# Fitting a minibinder to the strands and adjoining helix of ParE

The surface covered by this 92-residue minibinder consisted of a patch of β-strands, a short loop and the start of a neighbouring helix on ParE, the toxin of the parDE type II toxin-antitoxin system. All structures and outcomes described here were computed, and none came from an experiment.

Target sequence: MYQIFTANPKTEKILRKNIEFKQEIKNKLDKLKENPYKANNAHTLHGELKGKWTCWLGANIRAIYTINEKEKLIIIEAVGTHKIY

Starting binder: NSKKYKKTSPEEAARLLRKLVEAARKGDPEADKYLEELAKYLDPEDQEHLRHAAKHYKPAAKQKGIDSAAAKFFLKQLKAVHAKNFGDIEIQ

This is the structural model for those sequences.
Amino acid sequence: MYQIFTANPKTEKILRKNIEFKQEIKNKLDKLKENPYKANNAHTLHGELKGKWTCWLGANIRAIYTINEKEKLIIIEAVGTHKIY
Amino acid sequence: NSKKYKKTSPEEAARLLRKLVEAARKGDPEADKYLEELAKYLDPEDQEHLRHAAKHYKPAAKQKGIDSAAAKFFLKQLKAVHAKNFGDIEIQ
């Protein structure tokens, strides 16, 4: 099972705010911990974000994240609407 | 008109960050004192970044070890805030 960290305080604030009120988002994060390559329509990004991943968290929000496979680490760099791309 | 926050020497800032890291590795609650003292010299945005990095560094370093990817990631963020404001710092 992977462990999730947020890369910055802005992302952490957005996640905390949404998790507190929306259990769907908590459940989506739990599934991401199980398999960050496939859960929640996970896929790689292109262009300036090449090498990064995105997935759906529900409520019209998505996450951008990186994966460290050696230590089973997920670092979420942004959370929000399509504007995070 | 915004003013810079209180100045300190690069040497004192480095001392505070080393103390913060040392305390965090031991699980010593004095880490929070060093954090807040160092934060006094930062603007609000950098204060938030410092606090966020320290918040995650403490459990990563103590529980997963200082060589873990999580500990290294957040130590790098602590160093980056320091480098921006006071200059580069060497911490193992």

In the starting model, binder helix 3 ran past ParE Pro9, Glu12 and Lys13, while helix 4 lay against ParE Phe5, Ala7, Glu71 and Ile75. Each variant was compared with its parent, the best design at that point. Target residues are labelled as ParE's or the target's throughout, and all others belong to the binder.

## Helix 3 beside ParE Pro9 and Glu12

The first variant, His49→Asn, ranked about level with the parent and was not kept. Histidine had rested on ParE Pro9, whereas the smaller asparagine only grazed that residue and the preceding loop. The binder shifted, losing its salt bridges to ParE Glu12 and Lys13 and the hydrogen bond from His52 to ParE Glu12. New packing of Ala69 and Phe73 on ParE Phe5, and of Lys72 on ParE Glu71, may have compensated.

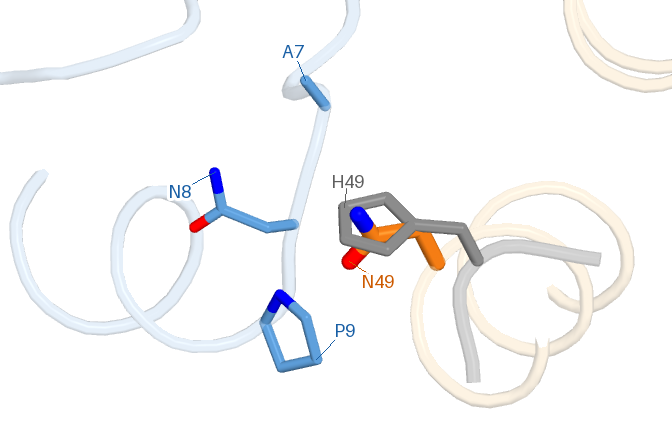
His49→Asn near ParE Ala7, Asn8 and Pro9, with the old binder laid onto the new pose, the old side chain in gray, the new one in orange and target residues in blue. Throughout, dashed lines are the polar contacts of just the one model drawn; the text follows the consensus of the predictions, so the two can differ.

Combining Glu48→Gln, His49→Tyr, His52→Phe and Gln77→Arg lowered predicted affinity. The variant could not be placed reliably, leaving only the parent's contacts as clues. There, His52 nestled against the target's loop and hydrogen-bonded to ParE Thr6 and Glu12. Phenylalanine has no ring nitrogens to make such bonds, which offered one explanation, although Gln48 also removed the charge that had paired with ParE Lys13.

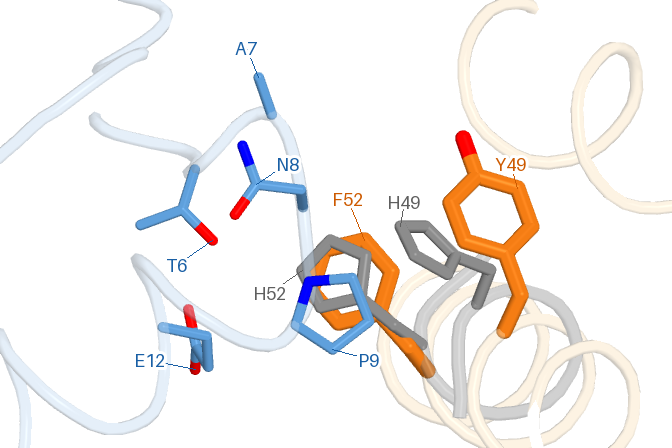
His52→Phe and His49→Tyr beside ParE Thr6, Ala7, Asn8, Pro9 and Glu12.

A variant with His52→Tyr, Lys64→Arg, Ala69→Thr and Phe73→Tyr scored far below the parent. Its binding mode was uncertain. Tyrosine may have been too long for the niche of His52, and a hydroxyl on Phe73 may have been unwelcome beside the nonpolar ParE Ala7 and Ile75.

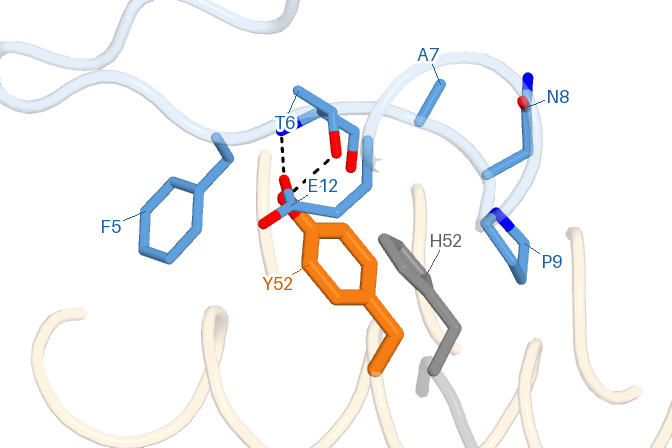
His52→Tyr with the ParE stretch from Phe5 to Pro9, plus ParE Glu12.

His52→Arg, Ser68→Glu, Ala69→Ile and Gln77→Val were together predicted to diminish binding sharply. No dependable complex emerged. Ser68 and Gln77 had hardly reached the target, so suspicion fell more on the long, charged replacement for His52 or on added bulk where Ala69 met ParE Glu71. Neither was tested alone.

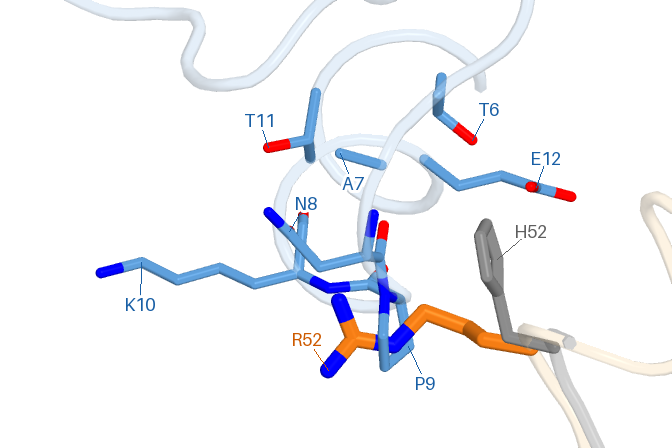
His52→Arg, superimposed on the parent's pose, alongside ParE Thr6 through Glu12.

With Glu48→Lys, Lys55→Glu, Ala69→Tyr and Gln77→His, predicted affinity fell steeply. The charge reversals would have turned salt bridges with ParE Lys13 and Glu12 into like-charge encounters, and tyrosine needed far more room than Ala69. The His49→Asn variant had lost both bridges without penalty, so repulsion or crowding seemed likelier causes than their absence, but there was no trustworthy pose to check.

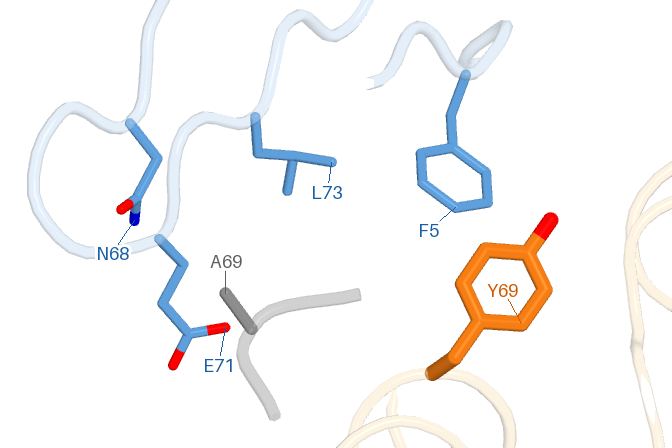
Ala69→Tyr, placed on the parent's pose, near ParE Phe5, Asn68, Glu71 and Leu73.

## Around ParE Phe5 and the adjacent loop

The single mutation His56→Ser ranked far better and became the new parent. Histidine had hydrogen-bonded to ParE Glu12, while serine merely brushed ParE Phe5. The gains came further along helix 3: Ala60 settled on ParE Phe5, Gln63 hydrogen-bonded to ParE Gln3, and Lys64 bonded to the backbone of ParE Glu71.

Meanwhile, His52 lost its bond to ParE Glu12, and Ala69 stopped packing against ParE Glu71, though their backbone hydrogen bond remained. A plausible reading was that the bulky histidine had propped the helix away from the strands. A side chain can make a respectable hydrogen bond and still obstruct a better overall fit.

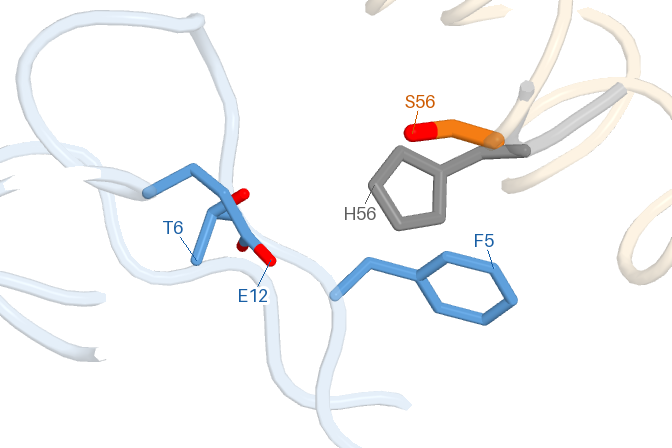
His56→Ser with ParE Phe5, Thr6 and Glu12.

On the Ser56 parent, Gln77→Tyr was expected to hurt binding badly. In this parent, Gln77 hydrogen-bonded to the backbone of ParE Ala7. The variant had no well-defined placement, but a large, rigid ring probably could not fit where the flexible amide had made that bond.

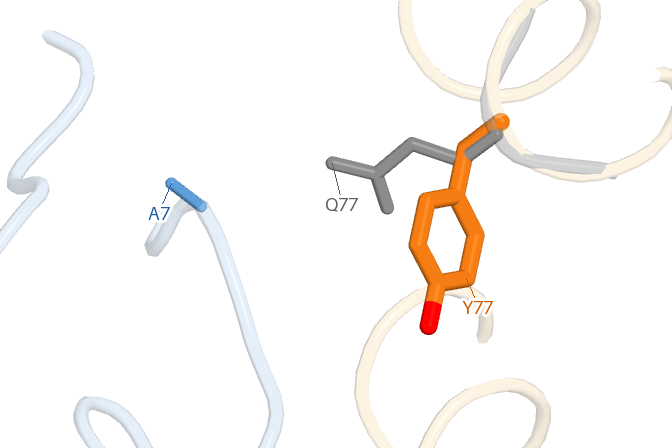
Gln77→Tyr, overlaid on the parent's pose, next to ParE Ala7.

Ala60→Ser, Lys64→Val, Phe73→Lys and Phe74→Tyr ranked far worse as a group. Ala60 and Phe74 had covered ParE Phe5, and Phe73 had covered ParE Ala7 and Ile75, so their replacements brought polarity to a greasy surface. Valine also lacked the amine with which Lys64 reached the backbone of ParE Glu71. Any of these could have contributed, and the modelled complex was too uncertain to say more.

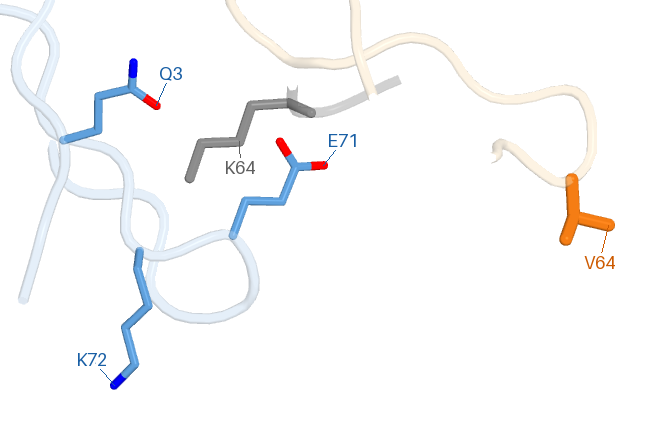
Lys64→Val, laid onto the parent's pose, with ParE Gln3, Glu71 and Lys72.

His49→Arg alone caused a large drop in predicted affinity. Arginine gave up the packing on ParE Pro9 and only skimmed ParE Ala7. The binder moved, gaining contacts through Ala69 and Lys72 but separating Glu48 from ParE Lys13, Ala60 from ParE Phe5 and Gln63 from ParE Gln3. The long cationic side chain apparently undid much of the seating that had come with Ser56.

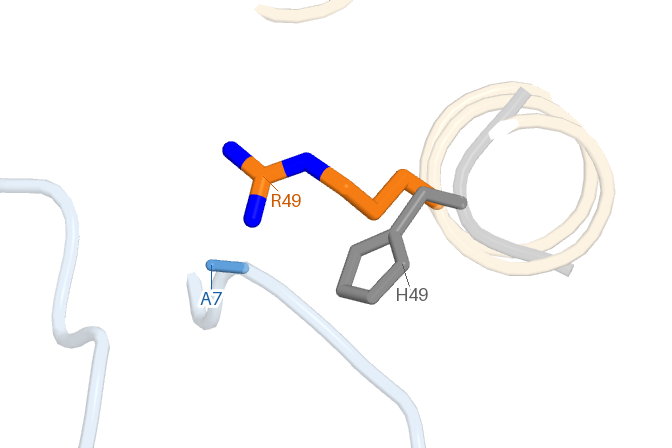
His49→Arg near ParE Ala7, with the old binder superimposed on the new pose.

Pro10→Ala, Pro59→Ile, Ala61→Val and Gln77→Asn were jointly predicted to boost binding, and all were carried into the next parent. Ile59 packed against ParE Phe5, which proline had scarcely reached. Asn77 preserved the bond to the backbone of ParE Ala7 with a shorter amide, and His52 regained its bond to ParE Glu12. Positions 10 and 61 made no lasting target contact before or after. Better coverage of the aromatic ring and steadier helices without the prolines were both plausible, but no single mutation could be credited.

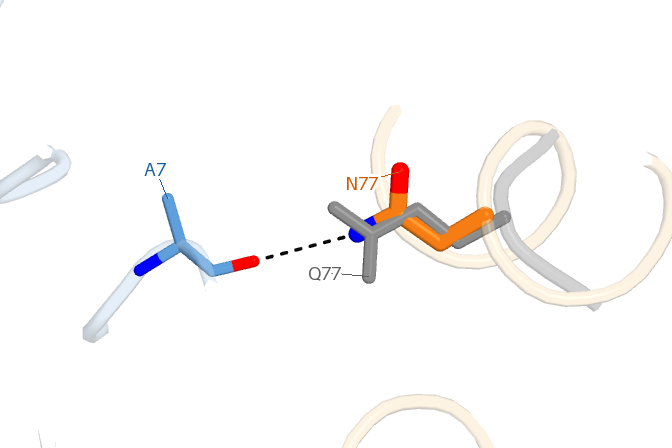
Gln77→Asn beside ParE Ala7.

## The strand patch and the charged rim

Against this parent, Glu48→Lys, Ile59→Met, Lys64→Leu and Ala70→Val scored far lower. Lys48 still leaned on ParE Pro9 but lost the salt bridge to ParE Lys13. Leu64 lost the bond to the backbone of ParE Glu71 and made only glancing contacts. Met59 and Val70 retained their predecessors' packing, and Val70 added a backbone hydrogen bond to ParE Glu71. The contacts therefore pointed toward positions 48 and 64, without separating them.

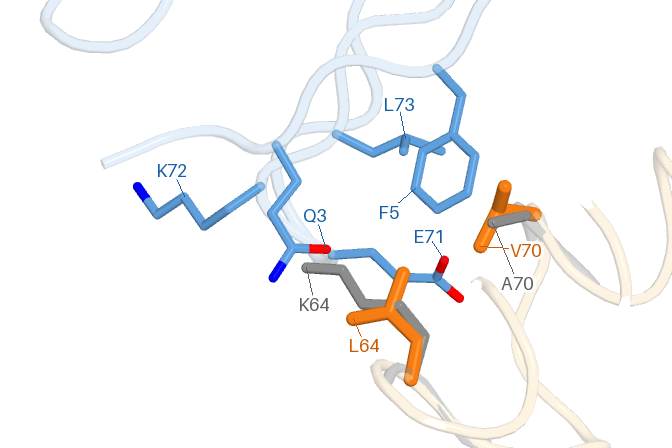
Ala70→Val and Lys64→Leu among ParE Gln3, Phe5, Glu71, Lys72 and Leu73.

His49→Glu left predicted affinity essentially unchanged, and the parent stayed. Glutamate lay against ParE Pro9 as histidine had, so the ring was not required for that contact. Considered with asparagine and arginine, this suggested that position 49 accepted moderately sized polar residues more readily than a long, positive one.

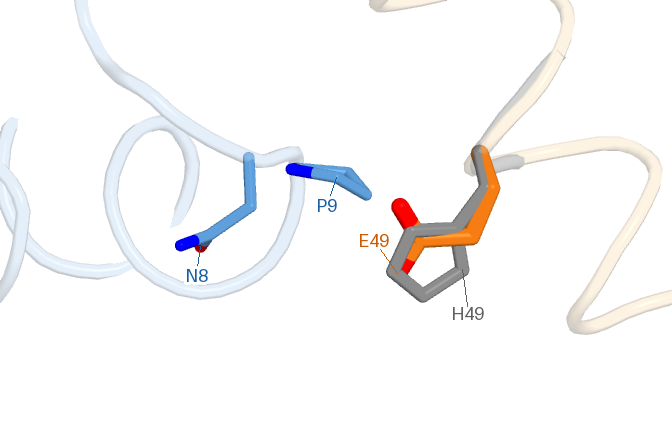
His49→Glu next to ParE Asn8 and Pro9.

The set Ser68→Thr, Ala69→Lys, Ala70→Leu and Phe73→Gln was expected to hurt binding severely. No convincing arrangement on the target was found. Ala70 had sat against ParE Phe5 and Leu73, where leucine may have been too bulky, while glutamine removed the aromatic surface that Phe73 had presented to ParE Ala7 and Ile75.

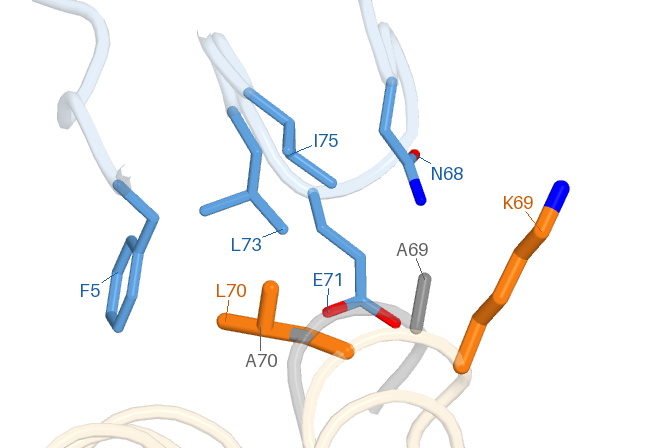
Ala70→Leu and Ala69→Lys with ParE Phe5, Asn68, Glu71, Leu73 and Ile75.

Lys55→Arg scored on a par with the parent and was not adopted. Arginine maintained the salt bridge to ParE Glu12, as a cation of similar reach might. The bond from His52 to that glutamate disappeared at no evident cost.

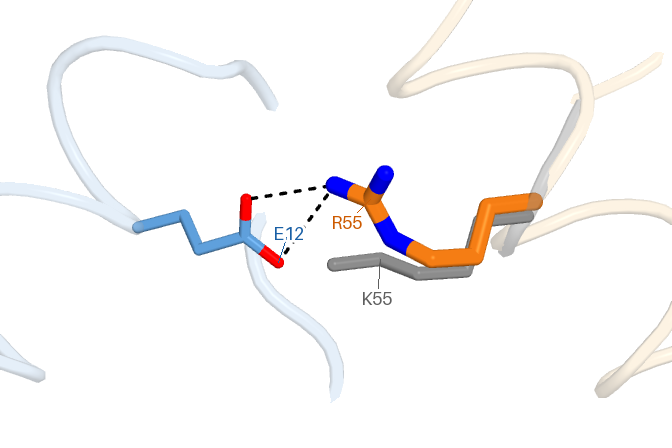
Lys55→Arg alongside ParE Glu12.

When Glu48→His, Ala70→Val, Phe73→Arg and Phe74→Val were combined, the variant ranked far worse. Its position on ParE was unresolved. Arginine put a charge where Phe73 had met nonpolar residues, and Val74 offered less reach toward ParE Phe5. Losing both rings was a likely cause, although the changes at 48 and 70 could have added to it.

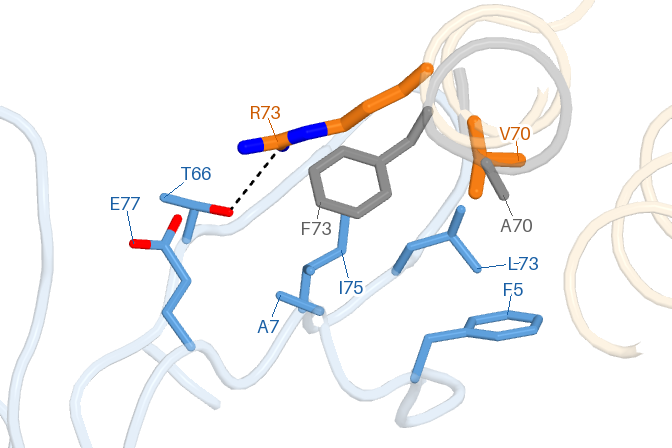
Phe73→Arg and Ala70→Val near ParE Phe5, Ala7, Leu73 and Ile75.

Lys55→Ile was predicted neither to help nor to hurt appreciably, so lysine remained. Isoleucine made no consistent target contact, and ParE Glu12 lost both the salt bridge and its hydrogen bond from His52. These interactions seemed to contribute little, perhaps because water competes well for charged groups at an interface's rim.

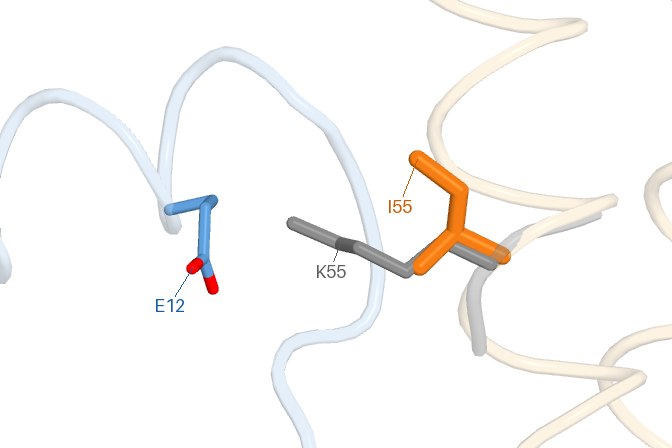
Lys55→Ile with ParE Glu12.

## The interface as a whole

The best design carried Pro10→Ala, His56→Ser, Pro59→Ile, Ala61→Val and Gln77→Asn. It ranked far better than the starting binder, and its interface was predicted with confidence.

Final binder: NSKKYKKTSAEEAARLLRKLVEAARKGDPEADKYLEELAKYLDPEDQEHLRHAAKSYKIAVKQKGIDSAAAKFFLKNLKAVHAKNFGDIEIQ

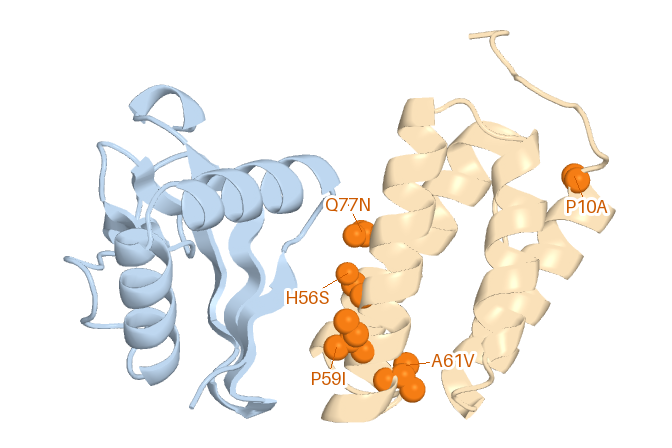
The final complex, with ParE in pale blue, the binder in pale orange and side chains that differ from the start as orange spheres.

The predictions favored a nonpolar cover over the target's strands, with Ile59, Ala60, Ala70 and Phe74 around ParE Phe5, and Phe73 on ParE Ala7 and Ile75. Hydrogen bonds surrounded it: His52 to ParE Thr6, Gln63 to ParE Gln3, Lys64 and the Ala69 backbone to ParE Glu71, and an amide at 77 to the backbone of ParE Ala7. The clearest single gain came from a small serine at 56. Position 55 was permissive, and 49 tolerated asparagine or glutamate.

The predictions argued directly against arginine at 49 and tyrosine at 77. From combined mutations only, they also discouraged replacing His52 or Lys64, reversing the charge of Glu48, enlarging Ala69 or Ala70, and trading the phenylalanines at 73 and 74 for polar or smaller residues. Overall, they favored close seating on ParE Phe5, supported by polar side chains of suitable length to reach the target's backbone.